Editing a minibinder against an asparagine synthetase B family protein

The target, an asparagine synthetase B family protein from Eubacteriales, possibly a single domain: MDTFFLYSKKGKVDEALLSELTEKINHRGPDDTGLFVKDNVGFGFKRLSIIDLSHGHQPFSKKESTIIFNGEIYNHEELRDELIAKGHEFKTGSDTEVLLTSYLQYGKSAVKDFRGMFAFVIYDENTNTIFGARDHFGIKPLYYTENDEYIAFSSEYKALMPIVNEKNVDDKSLQNYLSFQYVPRYKTMMEGIKKVPNGTCFTIEDNQIRFEKYFDPRFQ

The starting binder, 94 residues long: SRPDFREIKPMIKYLAREMFSDDLLEAAKGIYKYADMFRGNSGEDSSDEERQKAKRILKLLEELIDVLETENPDDEETREKIRKLLEKMEEVAR

Predicted structure:
Amino acid sequence: MDTFFLYSKKGKVDEALLSELTEKINHRGPDDTGLFVKDNVGFGFKRLSIIDLSHGHQPFSKKESTIIFNGEIYNHEELRDELIAKGHEFKTGSDTEVLLTSYLQYGKSAVKDFRGMFAFVIYDENTNTIFGARDHFGIKPLYYTENDEYIAFSSEYKALMPIVNEKNVDDKSLQNYLSFQYVPRYKTMMEGIKKVPNGTCFTIEDNQIRFEKYFDPRFQ
Amino acid sequence: SRPDFREIKPMIKYLAREMFSDDLLEAAKGIYKYADMFRGNSGEDSSDEERQKAKRILKLLEELIDVLETENPDDEETREKIRKLLEKMEEVAR
Repeated sequence: MDTFFLYSKKGKVDEALLSELTEKINHRGPDDTGLFVKDNVGFGFKRLSIIDLSHGHQPFSKKESTIIFNGEIYNHEELRDELIAKGHEFKTGSDTEVLLTSYLQYGKSAVKDFRGMFAFVIYDENTNTIFGARDHFGIKPLYYTENDEYIAFSSEYKALMPIVNEKNVDDKSLQNYLSFQYVPRYKTMMEGIKKVPNGTCFTIEDNQIRFEKYFDPRFQ
Repeated sequence: SRPDFREIKPMIKYLAREMFSDDLLEAAKGIYKYADMFRGNSGEDSSDEERQKAKRILKLLEELIDVLETENPDDEETREKIRKLLEKMEEVAR
């Protein structure tokens, strides 16, 4: 599964641009592709169409919030039962819906209750905020980059290369960077790309991203 | 909540699917920490068989991590080592 998230600091996300960036995520077989665009937020999602039947379609939306999620929540049945007891309704059997519903119920502290391997990003329209997290031990990757125009996340660092260096992002510049194969330029592009640390969540509010560690394995 | 051995099997499947990914080393280290936590914190539902499987998987993960840290993953001999280690982990996890 491959995820892409785009947050525009300067305006609305262009759906055609998001679609083009999402299609450049390389895959080894038939793909199921999903897009979501609203205001300054865009999600792109790709997966091999036969692998993740248990996850349901993505991006997934519920009660004015939208998620992309790469991974598995192994205790989702237990969490679902608890959320039903608190009055939530479910329309799918997916752990994606359980993850998002847990966030709707508990906010960012929900991540402390998850057992699994995961990386996710949620757009919460109710508060106009972005919330995301990487699993306790960093089993699933989550890369990000930031420039003057965008904050972007992806499960693959190569998907972020067109956005690195940034100030002149246009289709021609993106195509030139994608064609480049020599190590010196790849090294420069990779230096602009960071990983979310394990056991770490983040928020984006007012064009600013903040990170918080929610899990320290030394105390488990 | 405690790790469950049933959770290790799909983690090994994920690792095998990503065997030549740039993320393989970090994923292997993360799964090692998870499986090590299982070994140290096994609950009432753990069998001796599951604990022995976890120990064997930890040993194989240690070997995989060592190969990934010390050898060139583009070398054909190294790639075959990685493949065999992941295949053995999948067998143990069944």

The site was built mostly from target loops, with Tyr74, Phe137 and Ile139 offering greasy surface among the basic side chains of Arg115, Arg134, Lys140 and Lys195. The binder lay across it with its N-terminus and first two helices. Every structure and binding effect here was computed, and none was measured at the bench. Each variant was made from, and compared with, the best design so far, which I call the template. Edited residues are always the binder's.

We began with Pro10Arg/Met11Gln/Ala27Gln. Pro10 rested on the target's Tyr74, Met11 reached both Tyr74 and Ile139, and Ala27 grazed Ile139. With these edits the binder was expected to bind far less tightly, and the starting design remained the template. The variant could not be placed reliably on the target. Crowding near Ile139 by the glutamines was one possibility, but there were no trustworthy contacts to check.

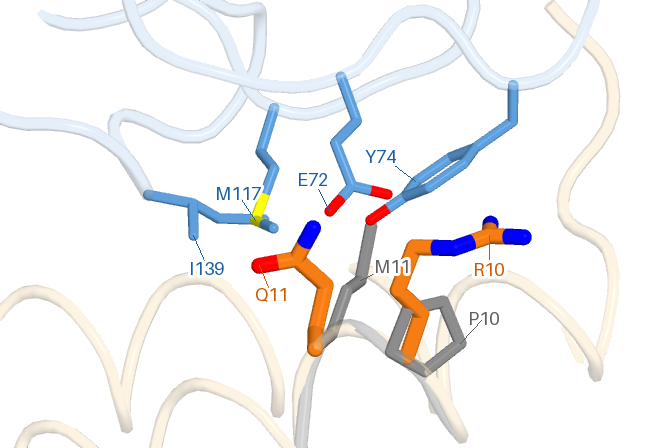
Met11Gln and Pro10Arg, laid onto the earlier design's pose near target Tyr74 and Ile139, with old side chains gray, new ones orange and target residues blue. Only one of the repeated predictions is pictured each time, with dashes for its possible hydrogen bonds; the description keeps to bonds found in a majority of the models.

In Pro3Trp/Glu7Asp/Met37Tyr, Pro3 had no lasting contact, Glu7 touched the target's Tyr74 and paired with Arg115, and Met37 lay against Phe137. This combination improved predicted binding and became the template. Trp3 met target Arg115, His136 and Phe137, while Tyr37 kept Phe137 and added Phe215, Pro217 and Gln220. Asp7 retained the salt bridge, though binder Ser1 no longer lay against Arg115. The two new rings probably helped by covering more of the aromatic patch around Phe137, but neither was tested alone.

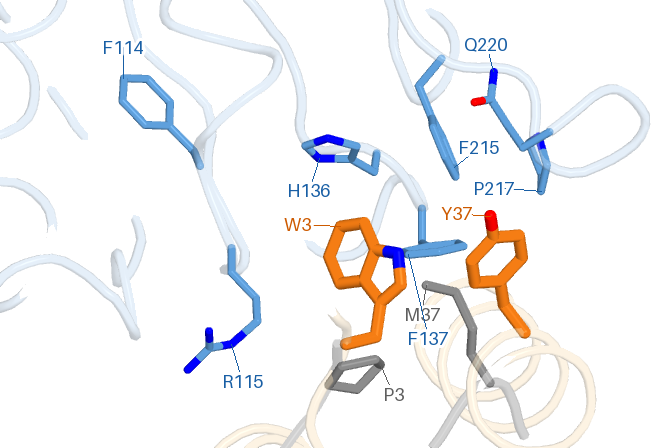
Met37Tyr and Pro3Trp with target Arg115, His136, Phe137, Phe215 and Pro217.

Asp7Trp/Ile31Val/Lys33Val altered the partner of the target's Arg115 and Tyr74, along with the residues touching Ile139 and Phe137, respectively. The calculation suggested essentially unchanged binding, so the template stayed. Trp7 gave up the salt bridge but lay against Tyr74, Asn75 and Arg115. Val31 still reached Ile139, and Val33 touched Phe137 and Pro217. Added packing may have made up for the lost charge pair.

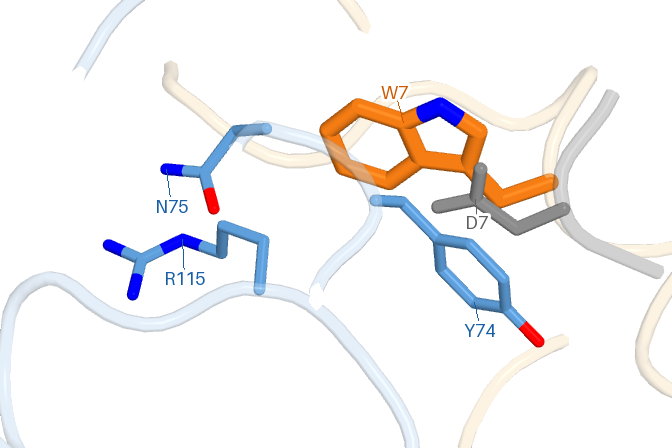
Asp7Trp beside target Tyr74, Asn75 and Arg115.

Next came Asp22Phe/Tyr34Met/Asp36Gln. Asp22 skimmed the target's Pro184, Arg185 and Lys187, Tyr34 leaned on Phe137, and Asp36 had no regular partner. This variant was expected to bind less tightly and was set aside. Phe22 found target Tyr157, Met34 kept Phe137, and Gln36 stayed clear. These contacts did not explain the decline.

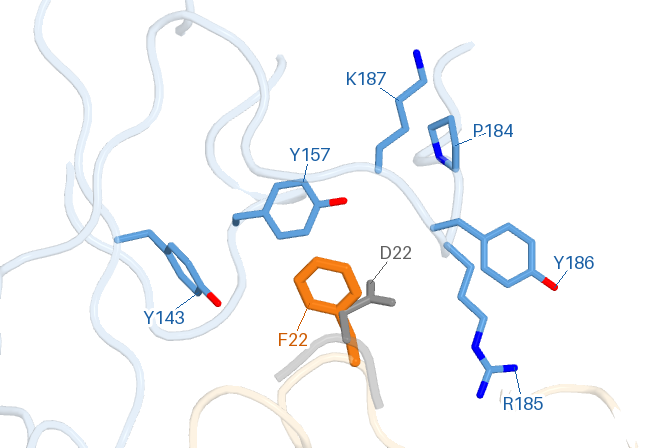
Asp22Phe near target Tyr157, Pro184, Arg185 and Lys187.

Asp4Lys/Asp22Asn/Pro73Glu changed three loop residues: Asp4 lay against the target's Arg115, while Asp22 and Pro73 brushed Arg185. Predicted binding hardly moved, and we kept the template. Lys4 stayed against Arg115, Asn22 settled on Arg185, and Glu73 formed a salt bridge with it. That gain may have been offset by positive charge gathering at Arg115, which binder Arg6 now also approached.

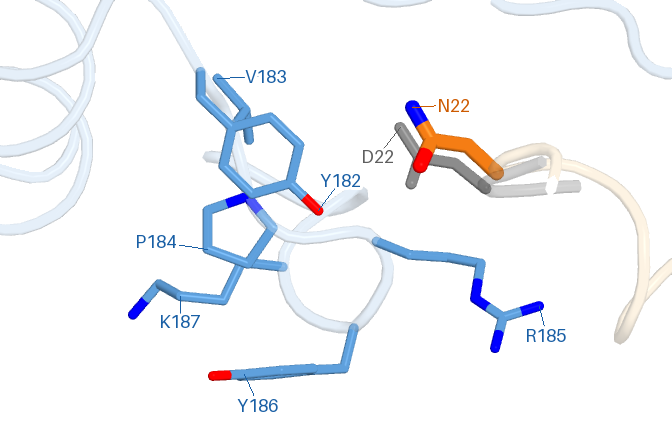
Asp22Asn beside the target segment from Tyr182 to Lys187.

Asp7Val/Leu68Phe/Asp74Tyr replaced two acids, the binder's Asp7 and Asp74, which paired with target Arg115 and Arg185, respectively; Leu68 made no consistent contact. The modelling pointed to much poorer binding, and the variant was dropped. Both salt bridges disappeared, Val7 touched only the target's Tyr74, and neither new ring engaged. The binder shifted, and Trp3 lost its hold on Arg115, His136 and Phe137. Unlike tryptophan, valine may have been too small to compensate at position 7, though losing Asp74 could have mattered as much.

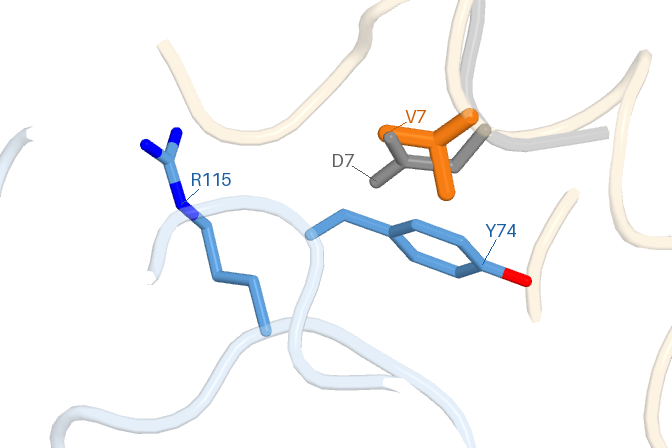
Asp7Val with target Tyr74 and Arg115.

In Asp4Ser/Glu26Asp/Ile31Lys, Asp4 had touched the target's Arg115, Glu26 had bridged Arg134 and Lys195, and Ile31 had sat on Ile139. The resulting binder was expected to bind far more weakly, leaving the template in place. Ser4 lost contact, and Asp26 reached only Lys195. Lys31 still met Ile139, but the binder moved, taking its Met11 off target Tyr74 and its Tyr14 off Met117 and Ile139. I suspected the charge brought into this hydrophobic cluster.

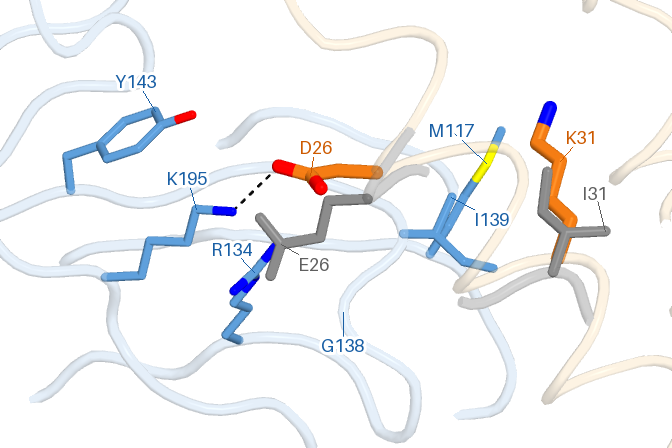
Glu26Asp and Ile31Lys with target Met117, Arg134, Ile139 and Lys195.

Glu26Trp/Pro73Met/Asp74Leu put hydrophobic side chains in place of Glu26, the partner of target Arg134 and Lys195, and of Pro73 and Asp74, which respectively grazed and paired with Arg185. Predicted binding was badly impaired, and nothing was carried forward. Trp26 merely lay against Lys195, while Met73 and Leu74 found no partner. The likely cost was leaving these basic target residues without their acids.

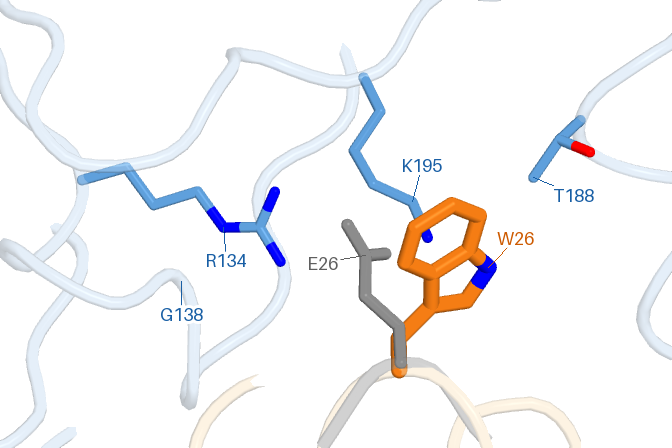
Glu26Trp near target Arg134 and Lys195.

With Asp22Asn/Tyr34Leu/Tyr37Trp we changed Asp22, at the fringe near target Arg185, and both tyrosines on Phe137, of which Tyr37 also reached Phe215, Pro217 and Gln220. The calculation suggested poorer binding, so the template held. Asn22 made no lasting contact, Leu34 kept Phe137, and Trp37 kept everything except Phe215. Since Asn22 had been tolerated earlier, a less snug fit on the aromatic patch seemed the likelier cause.

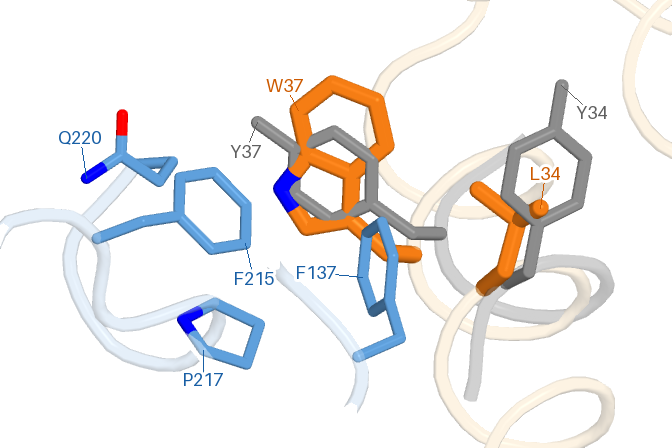
Tyr37Trp and Tyr34Leu against target Phe137, Phe215, Pro217 and Gln220.

Trp3Tyr/Lys33Gly/Asp36Glu concerned the same patch, where Trp3 met the target's Arg115, His136 and Phe137 and Lys33 touched Phe137; Asp36 was free. This binder was expected to bind about as tightly as the template, which we retained. Tyr3 lost Arg115 but kept the other two and hydrogen-bonded to His136. Gly33 only brushed Phe137, and Glu36 remained free. Apparently a smaller ring could serve at position 3, and the Lys33 side chain contributed little.

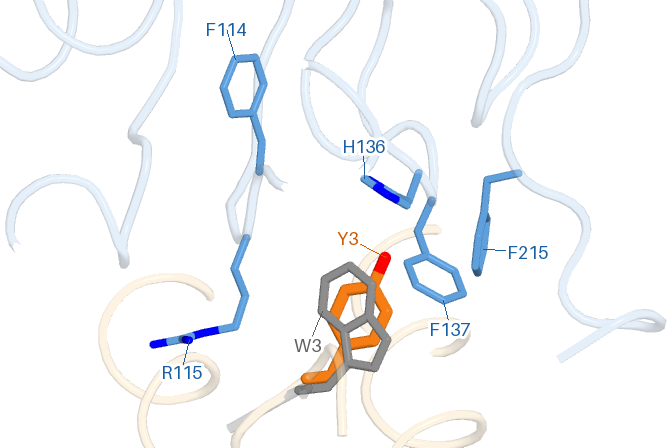
Trp3Tyr with target Arg115, His136 and Phe137.

In Ala27Gly/Ile31Tyr/Pro73Arg, Ala27 and Ile31 had faced the target's Ile139, the former only lightly, and Pro73 had skimmed Arg185. Predicted binding fell sharply, and the variant was discarded. Gly27 still grazed Ile139, Tyr31 reached Ile139 and Met117, and Arg73 touched nothing consistently. The binder shifted, its Met11 leaving Ile139 and its Asp23 losing a hydrogen bond to target Tyr143. The bulky tyrosine may have wedged the surfaces apart, although glycine could also have loosened the helix.

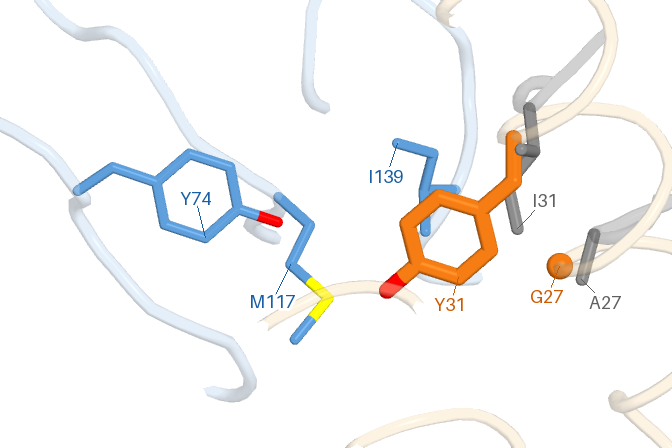
Ile31Tyr and Ala27Gly near target Tyr74, Met117 and Ile139.

Met11Val/Phe20Tyr/Glu26Tyr involved Met11, against the target's Tyr74 and Ile139, Phe20, just within reach of Arg185, and Glu26, paired with Arg134 and Lys195. The modelling indicated far poorer binding, and the template stood. No dependable binding geometry emerged. Losing the acid at 26 again was a plausible cause, but a β-branched valine in the first helix could have contributed.

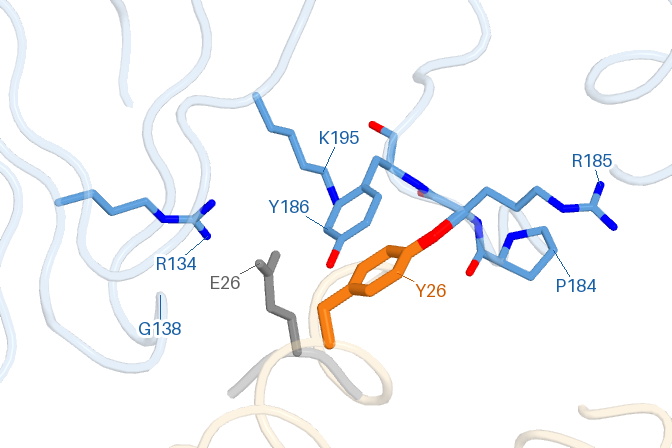
Glu26Tyr near target Arg134 and Lys195.

Arg2Ile/Asp4Tyr/Glu26Asp altered two neighbours of the target's Arg115, the glancing Arg2 and the closer Asp4, and shortened the acid bridging Arg134 and Lys195. The variant was expected to bind just about as tightly and was not adopted. Ile2 brushed Lys112 and Arg115, and Tyr4 lay against Arg115, which binder Trp3 left and Arg6 approached. Asp26 again paired with Lys195 alone. One salt bridge apparently sufficed here, which strengthened the case against Ile31Lys in the earlier Asp26 variant.

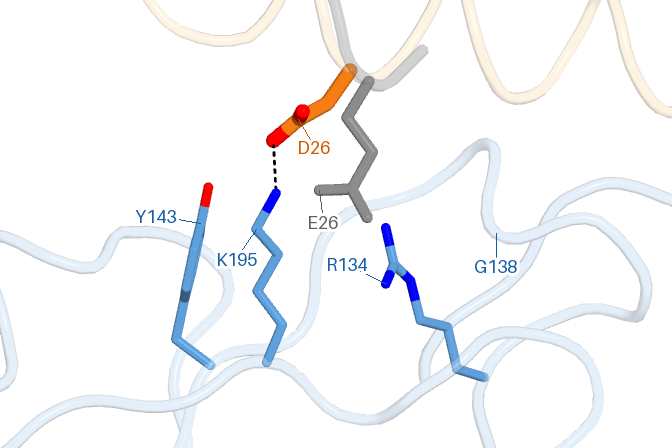
Glu26Asp with target Arg134 and Lys195.

In Phe20Leu/Lys33Met/Arg79Val, Phe20 had grazed the target's Arg185, Lys33 had touched Phe137, and Arg79 had sat near the like charge of Arg185. Predicted binding stayed much the same, as did the template. Leu20 and Val79 were out of contact, while Met33 added Pro217 to Phe137. Neither the extra packing nor the relieved repulsion seemed to count for much.

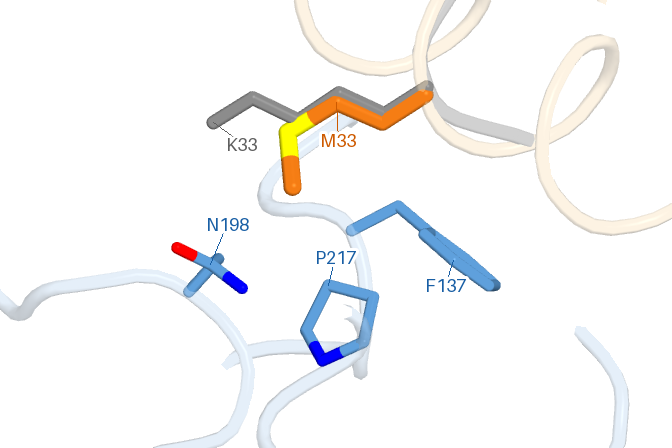
Lys33Met beside target Phe137, Asn198 and Pro217.

Pro10Arg/Met11Ser/Tyr34Met revisited Pro10 on the target's Tyr74, Met11 on Tyr74 and Ile139, and Tyr34 on Phe137. The calculation suggested better binding, and this variant became the template. Arg10 lay against Tyr74, Ser11 hydrogen-bonded to it, and Met34 kept Phe137. Binder Tyr14 gained a hydrogen bond to target Lys140, while Asp23 lost its bond to Tyr143. Arg10 and Met34 had each appeared in variants predicted to be weaker, so the small, polar Ser11 was an attractive explanation, but no variant isolated it.

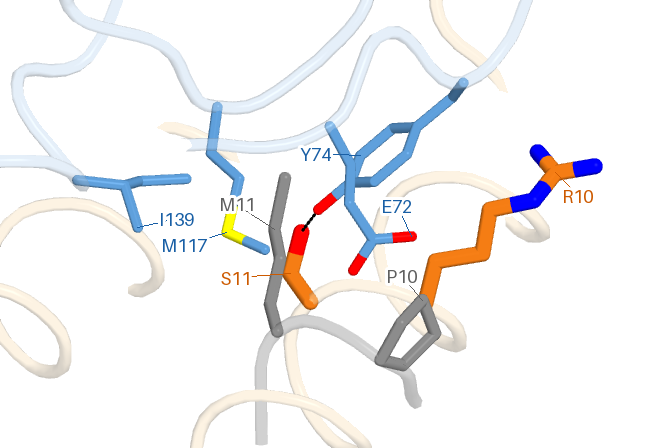
Met11Ser and Pro10Arg with target Glu72, Tyr74, Met117 and Ile139.

That design was the best overall, carrying Pro3Trp/Glu7Asp/Pro10Arg/Met11Ser/Tyr34Met/Met37Tyr. It had a confidently modelled interface and was predicted to bind better than the start.

Its sequence: SRWDFRDIKRSIKYLAREMFSDDLLEAAKGIYKMADYFRGNSGEDSSDEERQKAKRILKLLEELIDVLETENPDDEETREKIRKLLEKMEEVAR

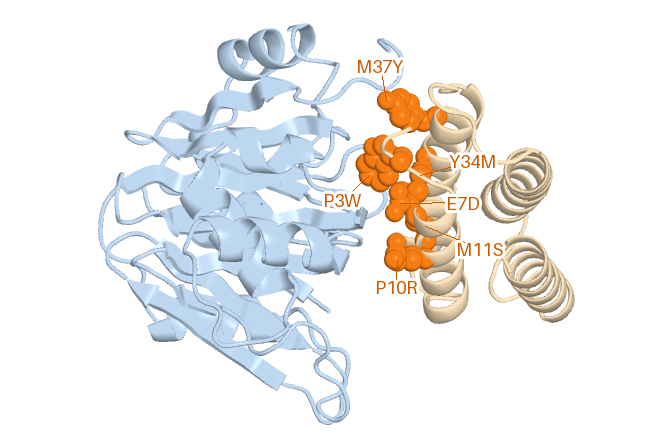
The final complex, with the target pale blue, the binder pale orange and side chains that differ from the start as orange spheres.

For this target, the predictions favored aromatic cover around Phe137, with tryptophan or tyrosine at binder position 3 and tyrosine at 37; position 33 was permissive, and 34 gave mixed results. Against target Ile139 they favored isoleucine or valine at 31, with binder Tyr14 spanning Met117, Ile139 and Lys140. Target Tyr74 was best served by Arg10 with a hydrogen-bonding Ser11. The basic residues called for an acid at binder 26, facing Lys195 and Arg134, and an acid or a large ring at 7, facing Arg115; binder Asp74, near Arg185, also looked worth keeping. Since edits always came in groups, the warnings are inferences too: avoid lysine or tyrosine at 31, aromatics at 26, glutamine or valine at 11, and stripping several salt bridges at once.